# Fitting a nanobody to the RNA polymerase alpha C-terminal domain

On the C-terminal domain of the RNA polymerase alpha chain, this nanobody covers two helical stretches and the neighbouring loops. The surface mixes exposed hydrophobic side chains with acidic and basic ones.

Target sequence: MDSFSQSNHFLLNLPITELSLSENFKLRSKLMGFFTLQDIIGTNQKDLHELEDYSEHWYFEFVDFLRRKDLLNLLG

Starting nanobody: EVQLVESGGGVVQPGGSLRLSCAASGFIMSRVMMVWYRQAAGIERELIARIGPFGDTNYVDSVKGRFTISRDNSENTMYLQMNSLRAEDTGLYYCAKYHRLDDGLTVIFIWGQGTLVTVSS

Computed backbone of the complex, before any changes:
């Protein structure tokens, strides 16, 4: 992990609507009650599949965003 | 068929309390975000509170500290406990669920007929 990846933690508390994520991701997140990425990270990841608006593509996009920002370690 | 039925409205004096109920059928309430709206005469409908599937809550500033949203998953029912009521809280109260249409981008509301809350001396 290089030093500039530490600066990306601020993204976790920005509104999801401000992030470079697809409109489908933003809509599904809103419908599941997730306002920030921190809201998603703070859940029991096993329980996400139970949500009405969950999709595998939504979860992939979430994980890929974290990976691209060098934040994937936050999922354990 | 998705249905929402609000109840518990009534007439109370300022400073009083009411508990509203929102009984849901046709879906599992704990798998979605649920919301309360209110509408006073001559004013646009206002989102006042929401509860996420994991129990996270959020409130508009005008009701924060006075209103509490909660959910009983075994009864598929959401509640709004309203304390320290004021005249400006008078209005029709609706519970609602967002419903995403097949295009994946269009959202409509599903809500009931509302329950009337009147705060007057």
């Amino acid at each position: 992990m290089d030093s500039f990846s530490q600066s990306n933690h601020f993204l976790l508390n920005l509104p999801i609507t401000e992030l470079s994520l697809s409109e489908n991701f933003k809509l599904r997140s809103k419908l599941m009650g997730f306002f920030t990425l921190q809201d998603i990270i703070g859940t029991n990841q096993k329980d996400l599949h139970e949500l009405e608006d969950y999709s595998e593509h939504w979860y992939f996009e979430f994980v890929d965003f974290l990976r691209r920002k060098d934040l994937l370690n936050l999922l354990g | 068929e998705v249905q929402l039925v609000e109840s518990g409205g009534g007439v109370v004096q300022p400073g009083g309390s009411l508990r509203l109920s929102c009984a849901a059928s046709g879906f599992i309430m704990s798998r979605v975000m649920m919301v309360w709206y209110r509408q006073a005469a001559g004013i646009e409908r206002e989102l006042i509170a929401r509860i996420g599937p994991f129990g996270d809550t959020n409130y508009v500033d005008s009701v924060k500290g006075r209103f509490t949203i909660s959910r009983d998953n075994s009864e598929n029912t959401m509640y709004l406990q309203m304390n320290s009521l004021r005249a400006e809280d008078t209005g029709l109260y609706y519970c609602a669920k967002y419903h995403r249409l097949d295009d994946g981008l269009t959202v409509i509301f599903i809500w009931g007929q509302g329950t009337l809350v009147t705060v007057s001396s």

Residues are numbered sequentially along each chain, not by an antibody scheme. Every structure here is a computed model, and every outcome is a prediction rather than a measurement.

At the start, the nanobody's CDR1 loop meets target Glu50 and Glu52, while CDR2 covers a largely hydrophobic patch around Met32, Phe34 and Leu51. CDR3 lies along the target helix carrying Leu27, Arg28 and Leu31. All changes are made in the nanobody, and each variant is built on, and compared with, the best design so far.

## 1. Arg31Asn + Met33Trp

With Arg31Asn + Met33Trp, the modelled interface deteriorates. In CDR1, Arg31 forms a salt bridge with target Glu50, while Met33 only grazes target Lys30, Leu31 and Gly33. Lost charge or added bulk could be responsible, but the variant cannot be placed reliably.

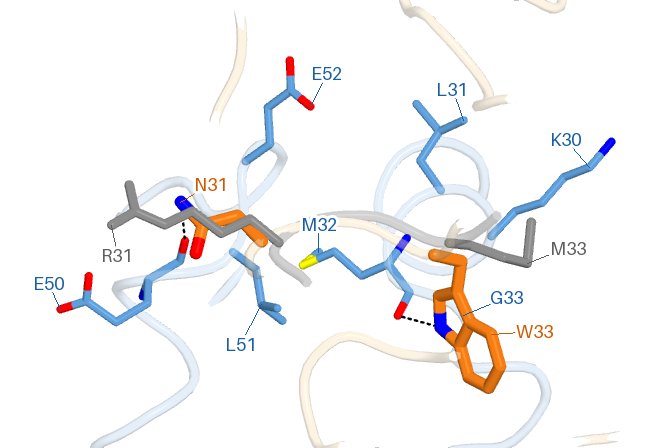
Arg31Asn + Met33Trp near target Lys30, Leu31 and Glu50, with old side chains gray, new ones orange and target residues blue. These views use one predicted model apiece and draw its polar contacts as dashes; the text counts only contacts that most of the models share.

## 2. Arg31His + Met33Thr

Arg31His + Met33Thr is predicted to be harmful. The model settles on no clear binding position. Histidine, shorter and mostly neutral, may be a poor substitute for arginine beside target Glu50, though the threonine could also contribute.

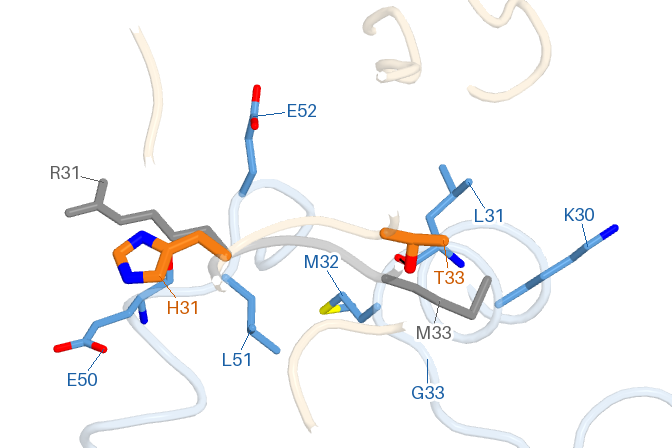
Arg31His + Met33Thr beside target Lys30, Leu31, Glu50 and Glu52.

## 3. Tyr98Ile + Leu105Val

Tyr98Ile + Leu105Val is predicted to be harmless, but brings no gain and is not kept. In CDR3, isoleucine rests on target Leu31 as tyrosine does, and valine retains leucine's contact with target Glu23 while adding Asn24. Elsewhere, nanobody Arg31 loses its salt bridge, so small gains and losses may cancel.

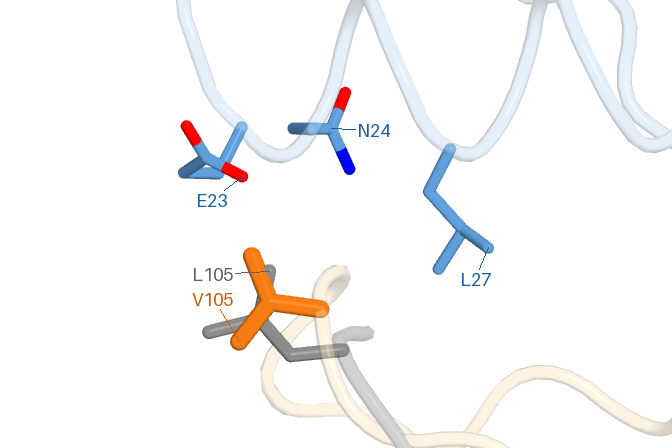
Leu105Val with target Glu23, Asn24 and Leu27.

## 4. Met33Leu + Tyr98Arg

The pair Met33Leu + Tyr98Arg is predicted to destabilize the complex. It alters a lightly contacting methionine and replaces the ring against target Leu31 with a charged side chain. Charge may suit that hydrophobic spot poorly, but the new geometry is too uncertain to tell.

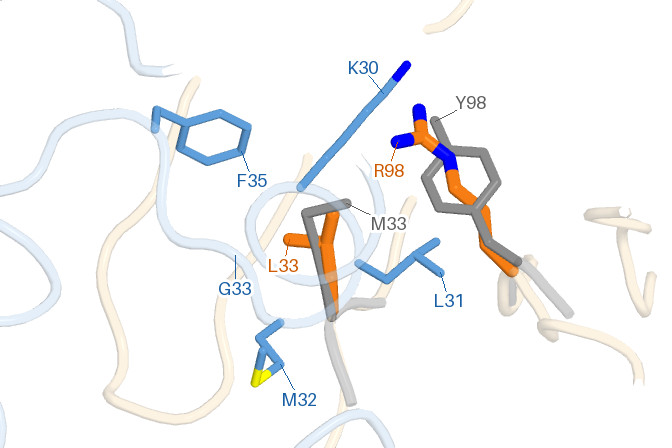
Met33Leu + Tyr98Arg near target Lys30, Leu31 and Gly33.

## 5. Asp56Asn

Asp56Asn leaves the modelled interface about as good as before. Aspartate has no consistent partner here, whereas asparagine, whose amide can donate hydrogen bonds, makes one to the backbone of target Gly33. That brings no evident advantage, and the starting design remains the best so far.

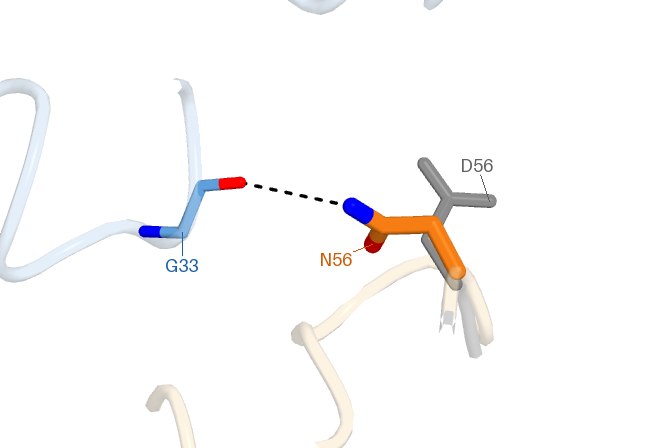
Asp56Asn beside target Gly33.

## 6. Arg100Leu

With Arg100Leu, the modelled interface improves, and the change is carried forward. Arginine in this CDR3 position touches target Leu27 and Leu31 and forms a salt bridge with Asp53, but sits near the positive charge of target Arg28. Leucine instead lies against Leu27 and Arg28 itself.

Replacing repulsion with nonpolar packing probably outweighs the lost salt bridge. The gain comes even though nanobody Arg31 also loses its bridge to target Glu50, and nanobody Phe54 its contact with target Asp47.

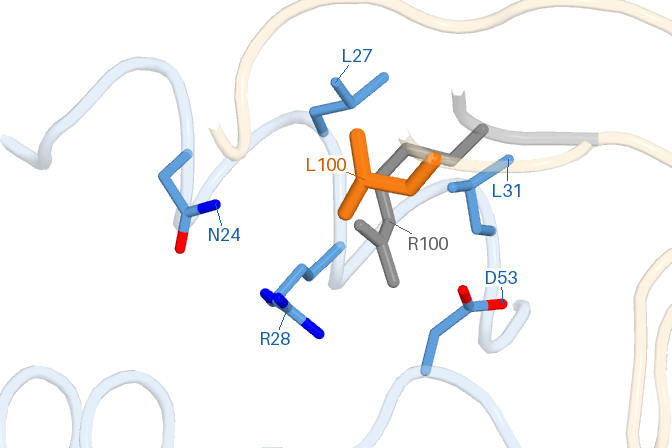
Arg100Leu among target Leu27, Arg28, Leu31 and Asp53.

## 7. Arg31Ser + Leu100Asp

Arg31Ser + Leu100Asp is predicted to destabilize the complex severely. Beforehand, Arg31 lies against target Glu50, and Leu100 against target Leu27 and Arg28; afterwards, no dependable arrangement emerges. Aspartate might seem a natural partner for Arg28, but it gives up hydrophobic surface and could repel target Asp53.

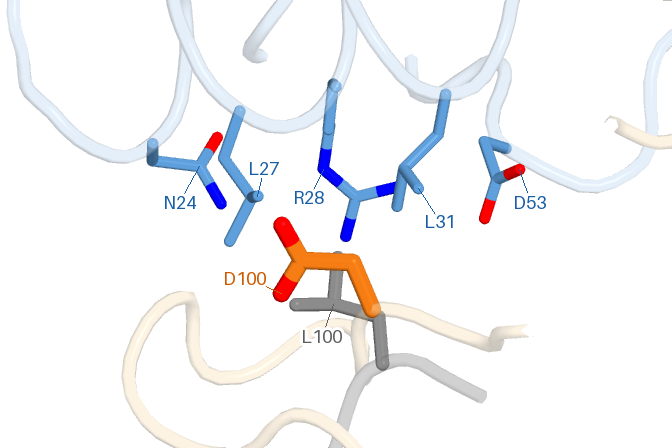
Leu100Asp laid onto the earlier design's pose, near target Leu27, Arg28 and Asp53.

## 8. Arg31Asn + Leu100Asp

The modelled interface deteriorates sharply with Arg31Asn + Leu100Asp. The same contacts are at stake, and the nanobody's placement is again unresolved. The shared aspartate is a suspect, but both variants also remove Arg31, so the blame cannot be divided.

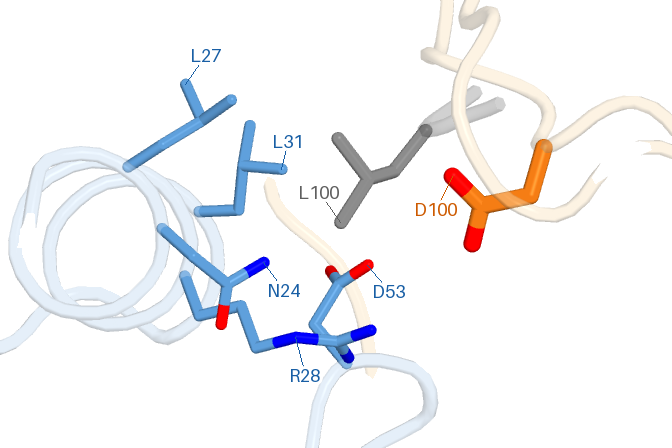
Leu100Asp superimposed on the earlier design's pose, with target Leu27, Arg28 and Leu31.

## 9. Arg31Glu + Leu105Arg

Arg31Glu + Leu105Arg is predicted to be very harmful. Glutamate puts a negative charge where arginine meets target Glu50, which plausibly causes repulsion. The new arginine could in principle pair with target Glu23, which Leu105 touches along with Asn24, but there is no trustworthy structure to show it.

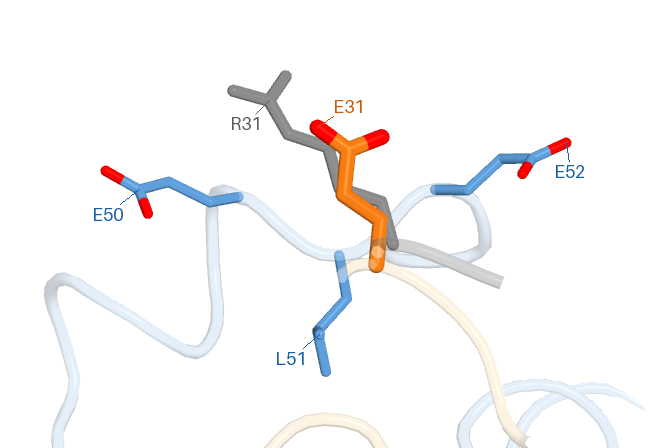
Arg31Glu with target Glu50, Leu51 and Glu52.

## 10. Leu100Tyr

On its own, Leu100Tyr is predicted to destabilize the complex greatly. Tyrosine's rigid ring and polar hydroxyl may fit less well than leucine against target Leu27 and Arg28. Its own contacts are unknown, because the model finds no convincing orientation.

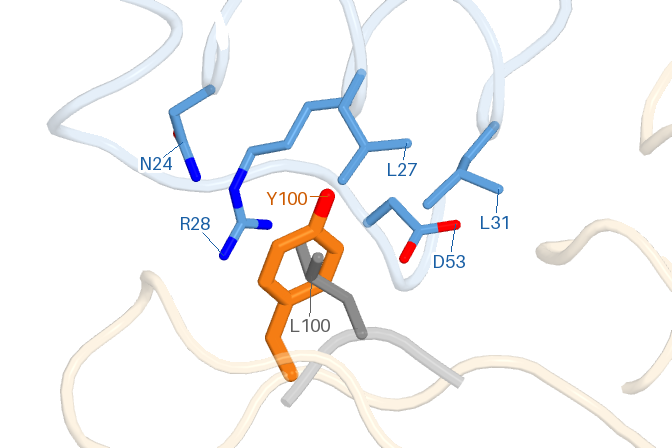
Leu100Tyr near target Asn24, Leu27 and Arg28.

## 11. Leu100Trp

Leu100Trp is predicted to be harmful, though less so than tyrosine. Tryptophan keeps leucine's partners, reaches target Asn24 and Leu31, and hydrogen-bonds to Asp53. Nanobody Met33 gains contact with target Lys30, and the backbone of nanobody Gly104 bonds to target Arg28.

However, nanobody Leu105 and Val107 lose their hold on target Glu23 and Leu27, respectively. The large ring may gain its contacts at the expense of the rest of CDR3, and leucine stays.

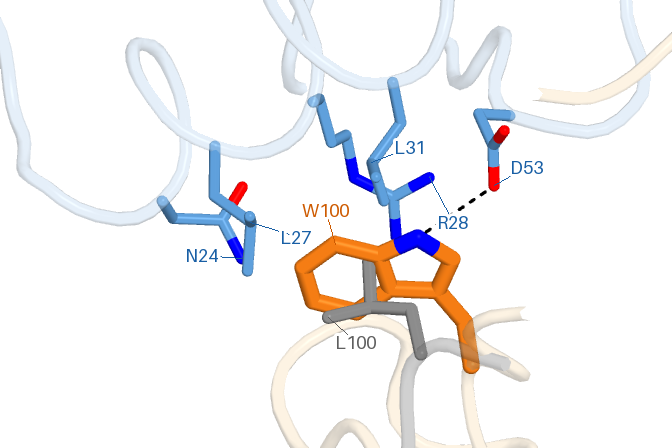
Leu100Trp among target Asn24, Leu27, Arg28, Leu31 and Asp53.

## 12. Gly52Ala + Asp56Asn

Gly52Ala + Asp56Asn is predicted to be helpful, and both CDR2 changes are kept. Alanine brushes target Gly33, where glycine has no regular contact, while asparagine gives up aspartate's faint touch on that residue. Nanobody Phe54 regains target Asp47.

These modest shifts explain little. Alanine may steady the loop by restricting its backbone, but it is not tested alone.

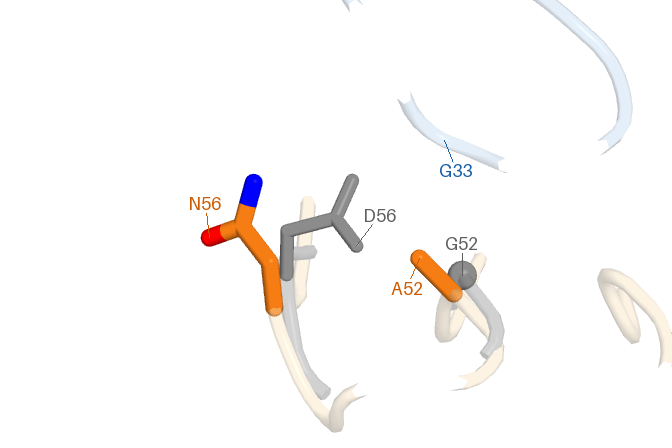
Gly52Ala + Asp56Asn around target Gly33.

## 13. Tyr98Thr + Val107Ile

With Tyr98Thr + Val107Ile, the modelled interface improves greatly, making this the best design so far. Threonine keeps tyrosine's contact with target Leu31, and position 107 moves from target Leu27 to join it. Nanobody Asn56 now hydrogen-bonds to the target's Gly33 backbone, while Leu100 and Leu105 release target Leu27 and Asn24, respectively.

A smaller side chain at 98 and a longer one at 107 may fit around Leu31 more snugly, although neither change can be credited separately.

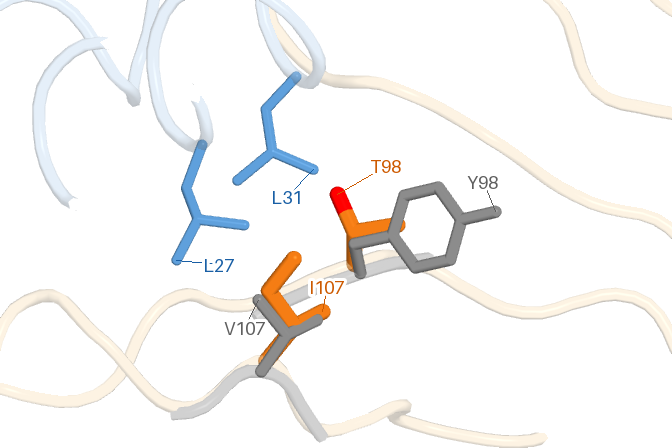
Tyr98Thr + Val107Ile with target Leu27 and Leu31.

## 14. Asn56Asp + Leu100Arg

Restoring two starting residues, Asn56Asp + Leu100Arg is predicted to destabilize the complex strongly. Aspartate loses the hydrogen bond to target Gly33. Arginine recovers target Leu27, Leu31 and the Asp53 salt bridge, but again brings its charge close to target Arg28. This fits the repulsion inferred in variant 6, though the lost bond may matter too.

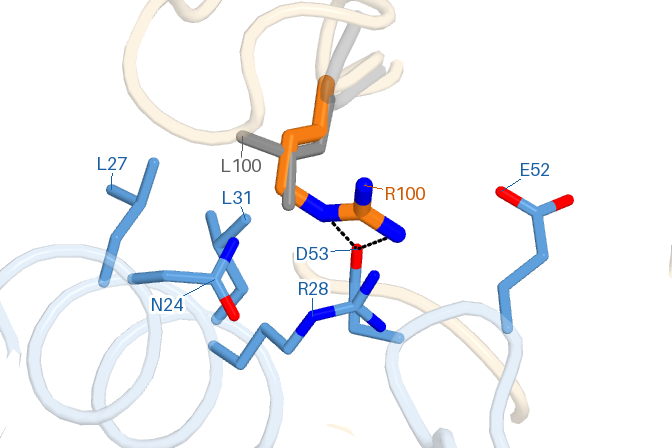
Leu100Arg beside target Leu27, Arg28, Leu31 and Asp53.

## 15. Val32His + Phe54Tyr

Val32His + Phe54Tyr causes a large deterioration in the modelled interface. Histidine touches target Glu52 as valine does, but nanobody Lys97 loses its salt bridge to that glutamate. Tyrosine keeps target Phe34, Thr43 and Leu51 while exchanging Asp47 for Leu48. The histidine may crowd the salt bridge, or the added hydroxyl may be costly to bury.

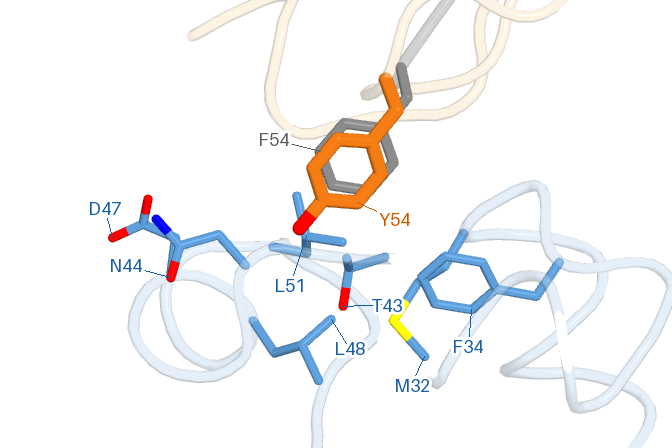
Phe54Tyr among target Phe34, Thr43, Asp47, Leu48 and Leu51.

## 16. Arg31Gly + Thr98Asn

Arg31Gly + Thr98Asn is predicted to be highly harmful. Glycine preserves the backbone hydrogen bond to target Glu52 but loses arginine's packing against Glu50. Asparagine still meets target Leu31, while nanobody Asn56 loses its bond to target Gly33. A looser CDR1 and a more polar neighbour for Leu31 are both plausible causes.

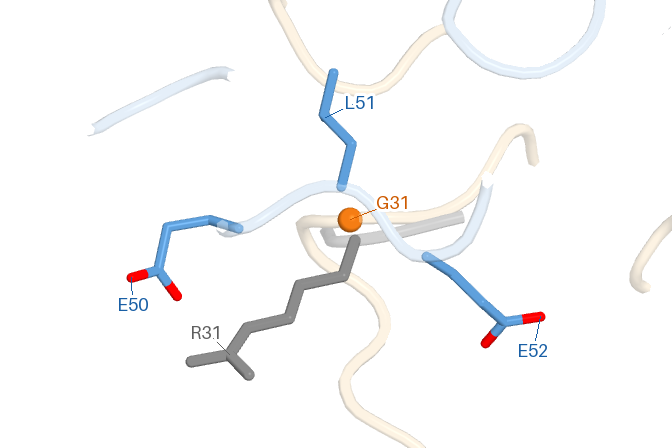
Arg31Gly beside target Glu50, Leu51 and Glu52.

## What this target wants from a binder

The best design overall is variant 13, which carries Gly52Ala + Asp56Asn + Tyr98Thr + Arg100Leu + Val107Ile. Its interface is confidently modelled and predicted to be far better than the starting one.

Final nanobody: EVQLVESGGGVVQPGGSLRLSCAASGFIMSRVMMVWYRQAAGIERELIARIAPFGNTNYVDSVKGRFTISRDNSENTMYLQMNSLRAEDTGLYYCAKTHLLDDGLTIIFIWGQGTLVTVSS

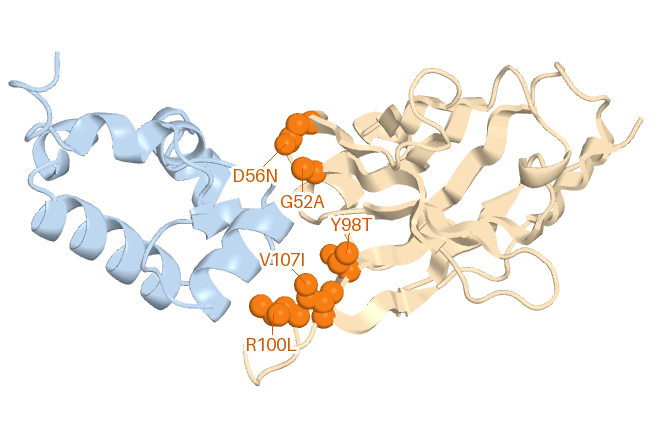
The whole final complex, with the target pale blue, the nanobody pale orange and side chains that differ from the start as orange spheres.

In CDR3, the predictions favor uncharged, non-aromatic side chains along the target helix: Thr98 and Ile107 on target Leu31, Leu100 on target Arg28, and Leu105 on target Glu23. Nanobody Met33 also covers Leu31, and the Gly104 backbone bonds to target Asn24.

In CDR2, they favor hydrophobic Pro53 and Phe54 over the target's Met32, Phe34 and Leu51 patch, together with a small Ala52 and an Asn56 amide that reaches target Gly33. At the acidic edge, they favor keeping the long Arg31 against target Glu50, with compact Val32 and positive Lys97 at target Glu52.

The clearest things to avoid are positive charge and large aromatic rings at nanobody position 100. Evidence from paired changes also argues against aspartate there, replacing Arg31 or Met33, and enlarging Val32 and Phe54 together. On this surface, the predictions favor side chains that suit their neighbours in size and charge over those that simply touch more of the target.